Client: The target is an anti-sigma factor antagonist from Actinomycetes: MAHKISNSDFVSDSAELAGGTLTIATVSHGSIVALTVWGSIDLLTVPQLTEAVDEAVAGRPEGLIIDLTYTDFLSSVGMAALVNAHDAVLPSGGRFGVVAEGSSTARPIKLVGLDQTISLYATIEDALQALTEELAPATRRASA

The starting nanobody, numbered sequentially, is: EVQLVESGGGLVQAGGSLRLSCVASGITLISGFMAWYRQPPGNERDWVATITSVQTTYADSVKGRFTVSRDNAKNTLYLQMNSLEPEDTATYYCWDLLLPIWGQGTLVTVSS

A model of the two together, with the target as the first chain:
Amino acid sequence: MAHKISNSDFVSDSAELAGGTLTIATVSHGSIVALTVWGSIDLLTVPQLTEAVDEAVAGRPEGLIIDLTYTDFLSSVGMAALVNAHDAVLPSGGRFGVVAEGSSTARPIKLVGLDQTISLYATIEDALQALTEELAPATRRASA
Amino acid sequence: EVQLVESGGGLVQAGGSLRLSCVASGITLISGFMAWYRQPPGNERDWVATITSVQTTYADSVKGRFTVSRDNAKNTLYLQMNSLEPEDTATYYCWDLLLPIWGQGTLVTVSS
């Protein structure tokens, strides 16, 4: 059970992507903003994710979802950006979730224990359902 | 070249207290995600507590007894352990998301 994280777990050969870029789509679902990320999240590209998060948080959403379904790779700096996004929405009472499944995204997140702090969902539908239920007035009043 | 060094472990009687320290050297990742883990003898490493820039969270088994904090000026993470029980006996490790490496740990033994 050693928590040994190798370079091959977090680093892709992204030399072919020269200049490093992410494609990020922003979609609002009521008061929940979802950011869908294509590409590899690493030291070169993470500023683009941070900028998109800052823009979404500036709108003071009640929920923020970062959808990594189409993300090819997630590095340690990428995971730090997820923590920063979480920390940006929590003080205002917002909810935060990450969509990730598979070896390039969910596995690194679970391996380092980040899922102990950040809610991880298998699909965007699961994340939207969970956050919507948490934000419903009856749920907020703890009425069963 | 970048290191996390845990210290402050030792032998303590049940009901006692210890404060563990974890010093990060060679880097300034104080505002990130840091955590404490422990590995009881002959068992797997278990999560204990996490600190971010805005939140601390704790495993149910230590909640109310353990407190994680940090001193950014000293680049140091702390774990204050109160009301220690024999089942808290373990080697304690700190961990930082951006390194990510493990140190040698610091042994805590709680005698009954």

Consultant: Every structure and binding outcome here is a computed prediction rather than a measurement.

Client: What do the nanobody mutations Gly32Pro in CDR1 and Thr50Lys and Ser53Asn in CDR2 do? Gly32 has no stable contact, Thr50 grazes target Thr117, and Ser53 hydrogen-bonds to target Asp87 through backbone and side chain.

Consultant: This comes out ahead in the prediction and becomes the working design. Pro32 rests against target Ala80, Val83 and Asn84, while Lys50 hydrogen-bonds to target Gln116 and the backbone of target Gly113. Asn53 keeps only the backbone bond, and framework Tyr37 loses its bond to target Val112. The gains probably outweigh the losses, but no mutation can be credited individually.

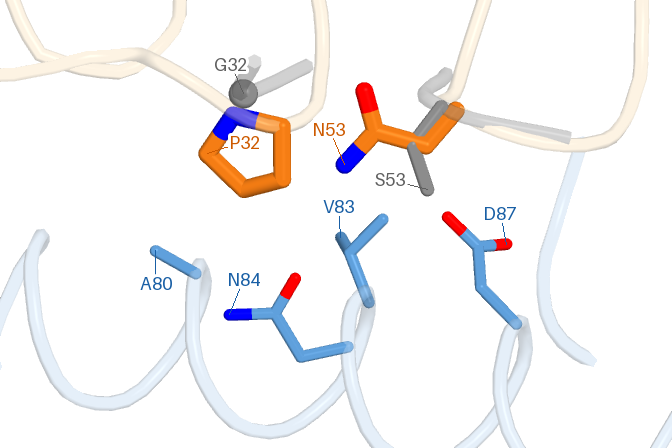
Gly32Pro and Ser53Asn, old side chains gray and new orange, with target Ala80, Val83, Asn84 and Asp87 in blue. The close-ups each come from a single predicted structure, whose polar contacts are dashed; the text goes by what most predictions agree on, which may be fewer bonds.

Client: And Pro32Asp, replacing the ring against target Ala80, Val83 and Asn84?

Consultant: It falls far behind, with no reliable pose. That largely nonpolar helix surface probably offers a charged group little in return for shedding water.

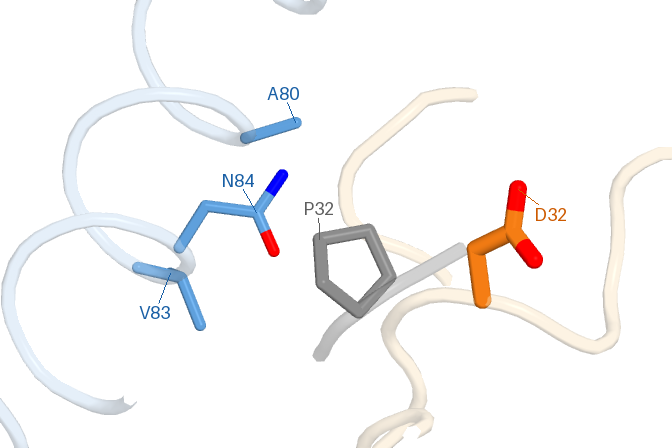
Pro32Asp beside target Ala80, Val83 and Asn84.

Client: What about Gly26Gln, Val54Ile and Leu97Asn? Gly26 lacks lasting contacts, Val54 touches target Asp87 and Pro91, and CDR3's Leu97 meets target Met79, Ala80 and Val112.

Consultant: The prediction puts it far behind and cannot place it confidently. Polar asparagine on a hydrophobic patch is a plausible cause, though the other mutations may contribute.

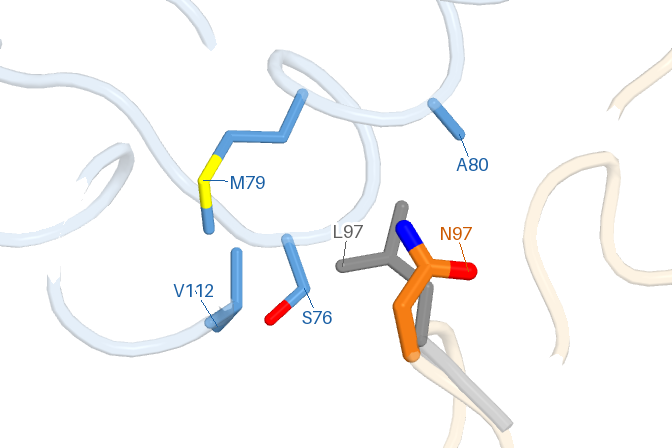
Leu97Asn overlaid on the earlier pose, near target Met79, Ala80 and Val112.

Client: Suppose Pro32Asp comes with Phe33Leu and Thr52Asn? Beside the proline's patch, Phe33 contacts target Val83 and Leu114; Thr52 touches target Val83 and hydrogen-bonds to target Asp87.

Consultant: That design lands far behind, without a trustworthy pose. Pro32Asp does this alone, so we learn little about its companions.

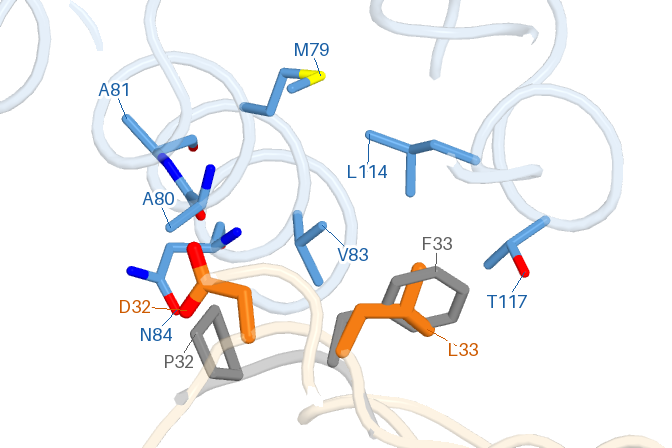
Phe33Leu and Pro32Asp overlaid on the earlier pose, near target Ala80, Val83 and Leu114.

Client: How about Pro32Glu, Leu97Phe and Leu98Gln? Pro32 and Leu97 share target Ala80, and Leu98 lies against target Ser76 and Val77.

Consultant: It comes out far behind, its placement uncertain. Charge at 32, bulk at 97 and polarity at 98 could each disrupt nonpolar packing.

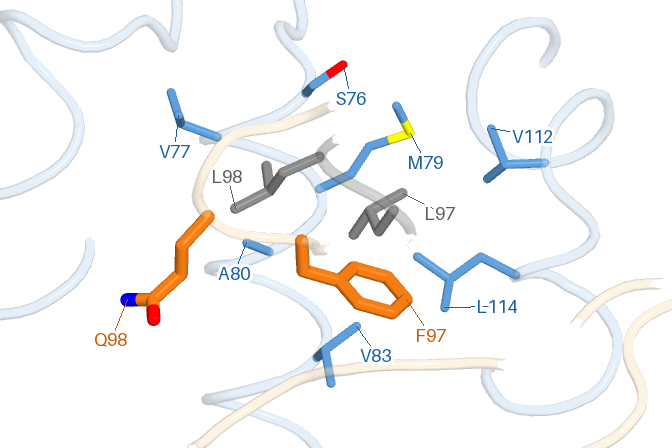
Leu97Phe and Leu98Gln with target Ser76, Val77, Met79, Ala80 and Val112.

Client: And Asn53Ile, Val54Ala and Leu98Tyr? Asn53's backbone bonds to target Asp87, Val54 touches target Asp87 and Pro91, and Leu98 meets target Ser76 and Val77.

Consultant: Far behind in the prediction, with no dependable pose. Alanine may surrender packing, or tyrosine may crowd the helix, but the effects cannot be separated.

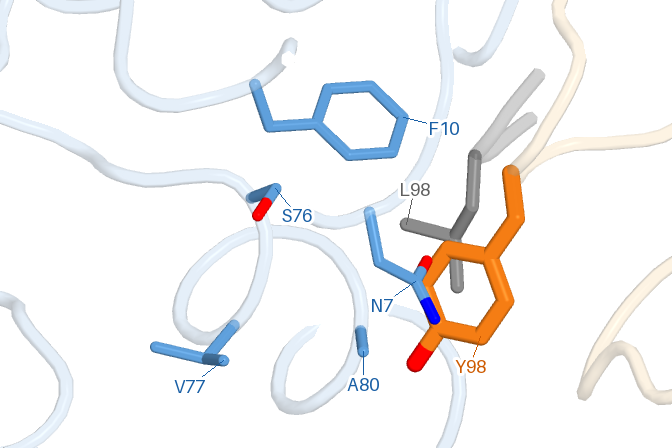
Leu98Tyr near target Ser76, Val77 and Ala80.

Client: What does Gln55Thr do in CDR2? Gln55 hydrogen-bonds to target His86.

Consultant: It comes out far ahead and becomes the working design. Thr55 packs against target His86 instead. A short, branched side chain may lose less freedom on binding than flexible glutamine, whose hydrogen bond must also compete with water.

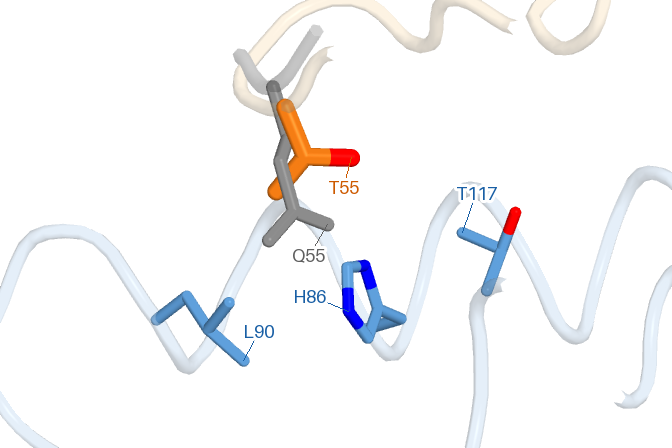
Gln55Thr with target His86, Leu90 and Thr117.

Client: What about Phe33Trp, Lys50Met and Asn53Asp? Phe33 touches target Val83 and Leu114, Lys50 bonds to target Gln116, and Asn53's backbone to target Asp87.

Consultant: This drops far behind. Trp33 adds contact with target Gly113 and a hydrogen bond to target Thr117, while Met50 only packs against target Gly113 and Gln116. Asp53 keeps the backbone bond but brings negative charge beside target Asp87. Pro32 also loses target Asn84, and Leu98 loses target Ser76. Repulsion and lost contacts plausibly outweigh the additions.

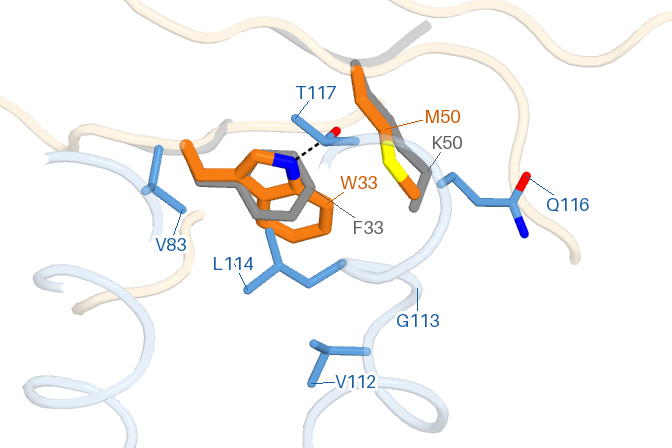
Phe33Trp and Lys50Met with target Val83, Gly113, Leu114, Gln116 and Thr117.

Client: And Phe33Thr, Thr52Trp and Thr57Ser? Phe33 and Thr52 share target Val83, Thr52 bonds to target Asp87, and Thr57 skims target Gln116 and Thr117.

Consultant: The design ends up far behind, with no convincing pose. Removing the ring at 33 may leave a gap, while tryptophan may overfill position 52.

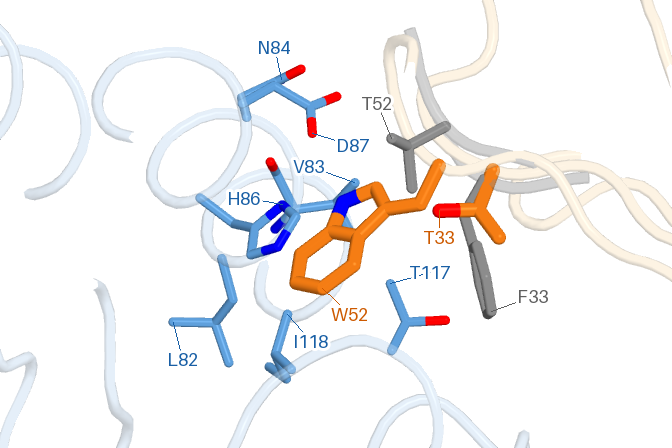
Thr52Trp and Phe33Thr overlaid on the earlier pose, near target Val83, Asp87 and Thr117.

Client: How does Pro32Leu fare on proline's patch of target Ala80, Val83 and Asn84?

Consultant: It comes out far behind and cannot be reliably placed. Being hydrophobic seems insufficient here; proline's compactness or its effect on loop shape probably matters.

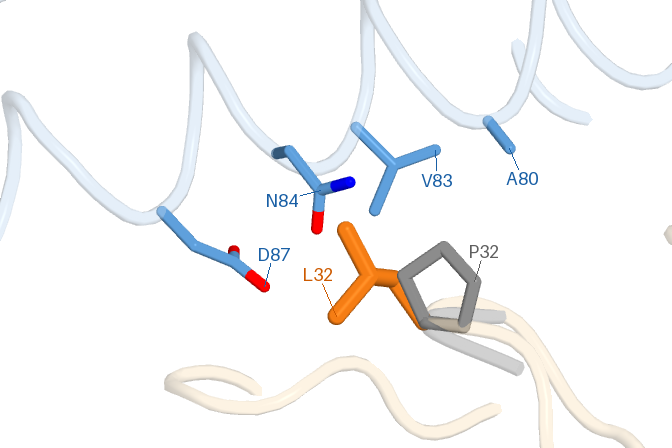
Pro32Leu overlaid on the earlier pose, near target Ala80, Val83 and Asn84.

Client: What about Thr28Pro, at a CDR1 position without regular target contact?

Consultant: The prediction is about level, so the working design stays. Pro28 makes no lasting contact either, and Lys50 gains packing against target Gly113 and Gln116 without evident benefit.

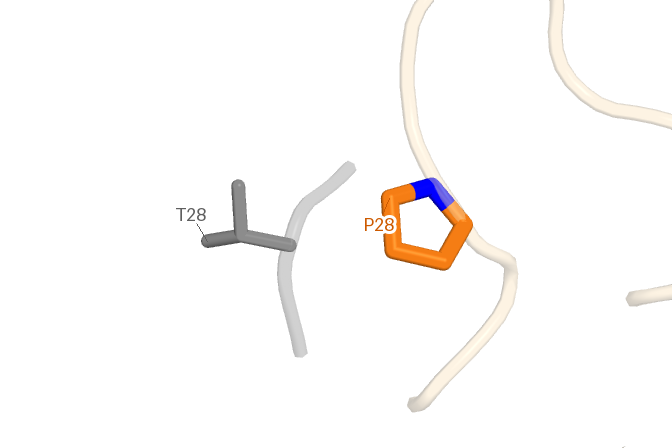
Thr28Pro with the old binder overlaid on the new pose and no target residue nearby.

Client: And Thr52Val? Thr52 touches target Val83 and hydrogen-bonds to target Asp87.

Consultant: It falls far behind, without a credible pose. Valine has nearly threonine's shape but no hydroxyl, suggesting that the bond to target Asp87 matters.

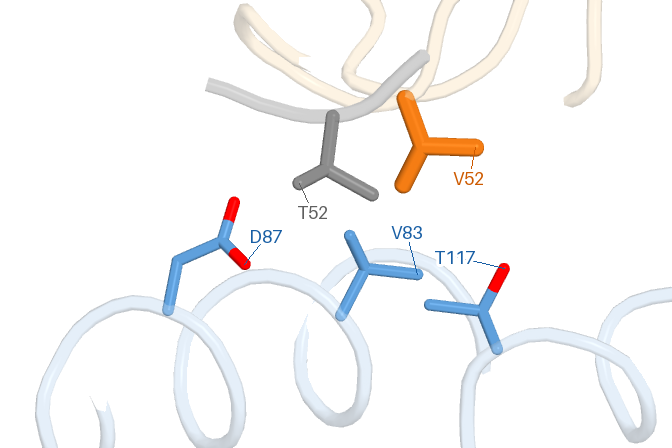
Thr52Val with target Val83, Asp87 and Thr117.

Client: How about Pro32Ala, Thr52Val and Leu98Trp? Pro32 meets target Ala80, Val83 and Asn84; Thr52, target Val83 and Asp87; and Leu98, target Ser76, Val77 and Ala80.

Consultant: That design trails far behind, its pose unresolved. Thr52Val alone could account for this, so the other mutations cannot be judged.

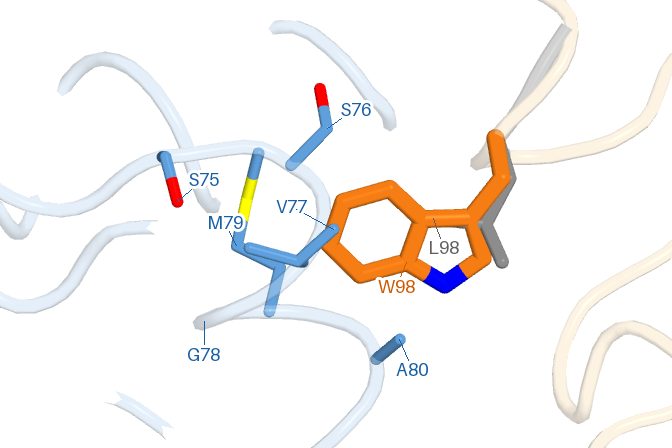
Leu98Trp overlaid on the earlier pose, near target Ser76, Val77 and Ala80.

Client: What happens with Thr28Pro, Leu29Ser and Ile30Leu together? None of these CDR1 positions consistently touches the target.

Consultant: They come out ahead in the prediction and join the working design. The new residues have no stable hold on the target either, so contacts do not explain the gain.

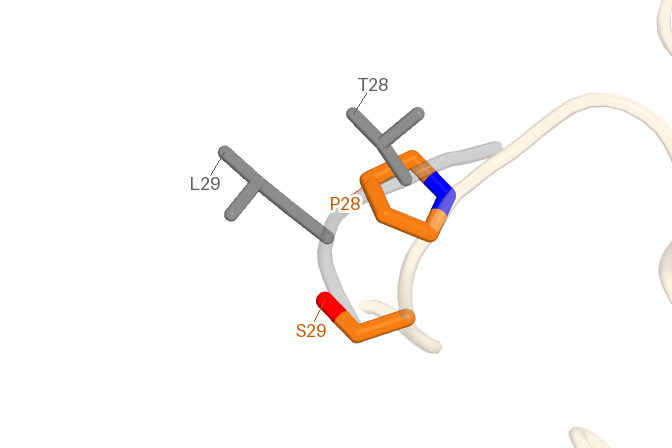
Thr28Pro and Leu29Ser, with no target residue nearby.

Client: What about Lys50Thr, Asn53Arg and Thr57Asn? Lys50 now bonds to target Gly113's backbone, Asn53's backbone to target Asp87, and Thr57 brushes target Gln116 and Thr117.

Consultant: The prediction puts this far behind. Thr50 and Asn57 hydrogen-bond to target Thr117, and Arg53 adds a bond to target Asn84. The pose shifts and the lysine's bond disappears, so overall fit may suffer.

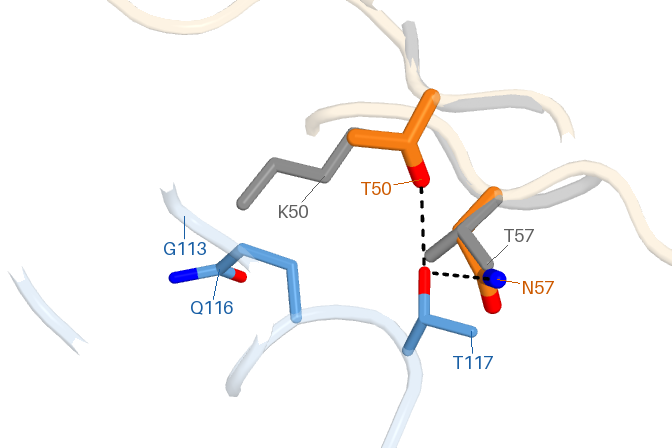
Lys50Thr and Thr57Asn near target Gly113, Gln116 and Thr117, with the old binder overlaid on the new pose.

Client: Which design is best overall?

Consultant: The one carrying Thr28Pro, Leu29Ser, Ile30Leu, Gly32Pro, Thr50Lys, Ser53Asn and Gln55Thr. It comes out far ahead of the start, with a confidently predicted interface: EVQLVESGGGLVQAGGSLRLSCVASGIPSLSPFMAWYRQPPGNERDWVAKITNVTTTYADSVKGRFTVSRDNAKNTLYLQMNSLEPEDTATYYCWDLLLPIWGQGTLVTVSS

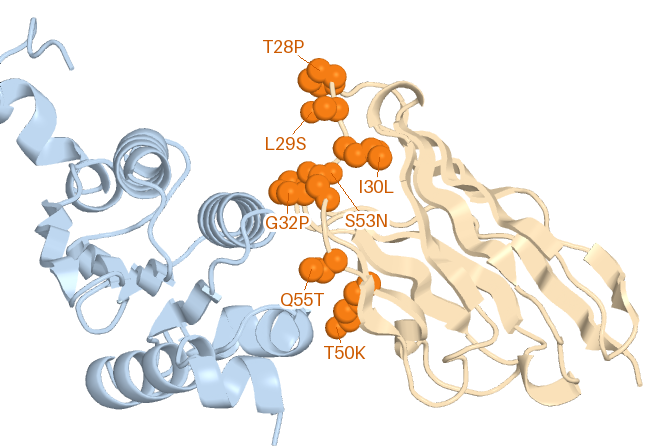
The final complex, target pale blue and binder pale orange, with mutated side chains as orange spheres.

Client: What does this target want from a binder?

Consultant: The predictions favor fitted nonpolar packing: binder Pro32 and Phe33 around target Val83, binder Trp95 and Leu97 against target Val112, and binder Leu98 by target Val77. They also favor Thr52's hydroxyl and Asn53's backbone at target Asp87, compact Thr55 against target His86, and possibly Lys50 reaching target Gly113. They argue against aspartate or leucine at binder position 32 and against losing the hydroxyl at 52. Less certainly, since these mutations come in groups, they disfavor negative charge at 53 and polar or bulky replacements at 97 and 98.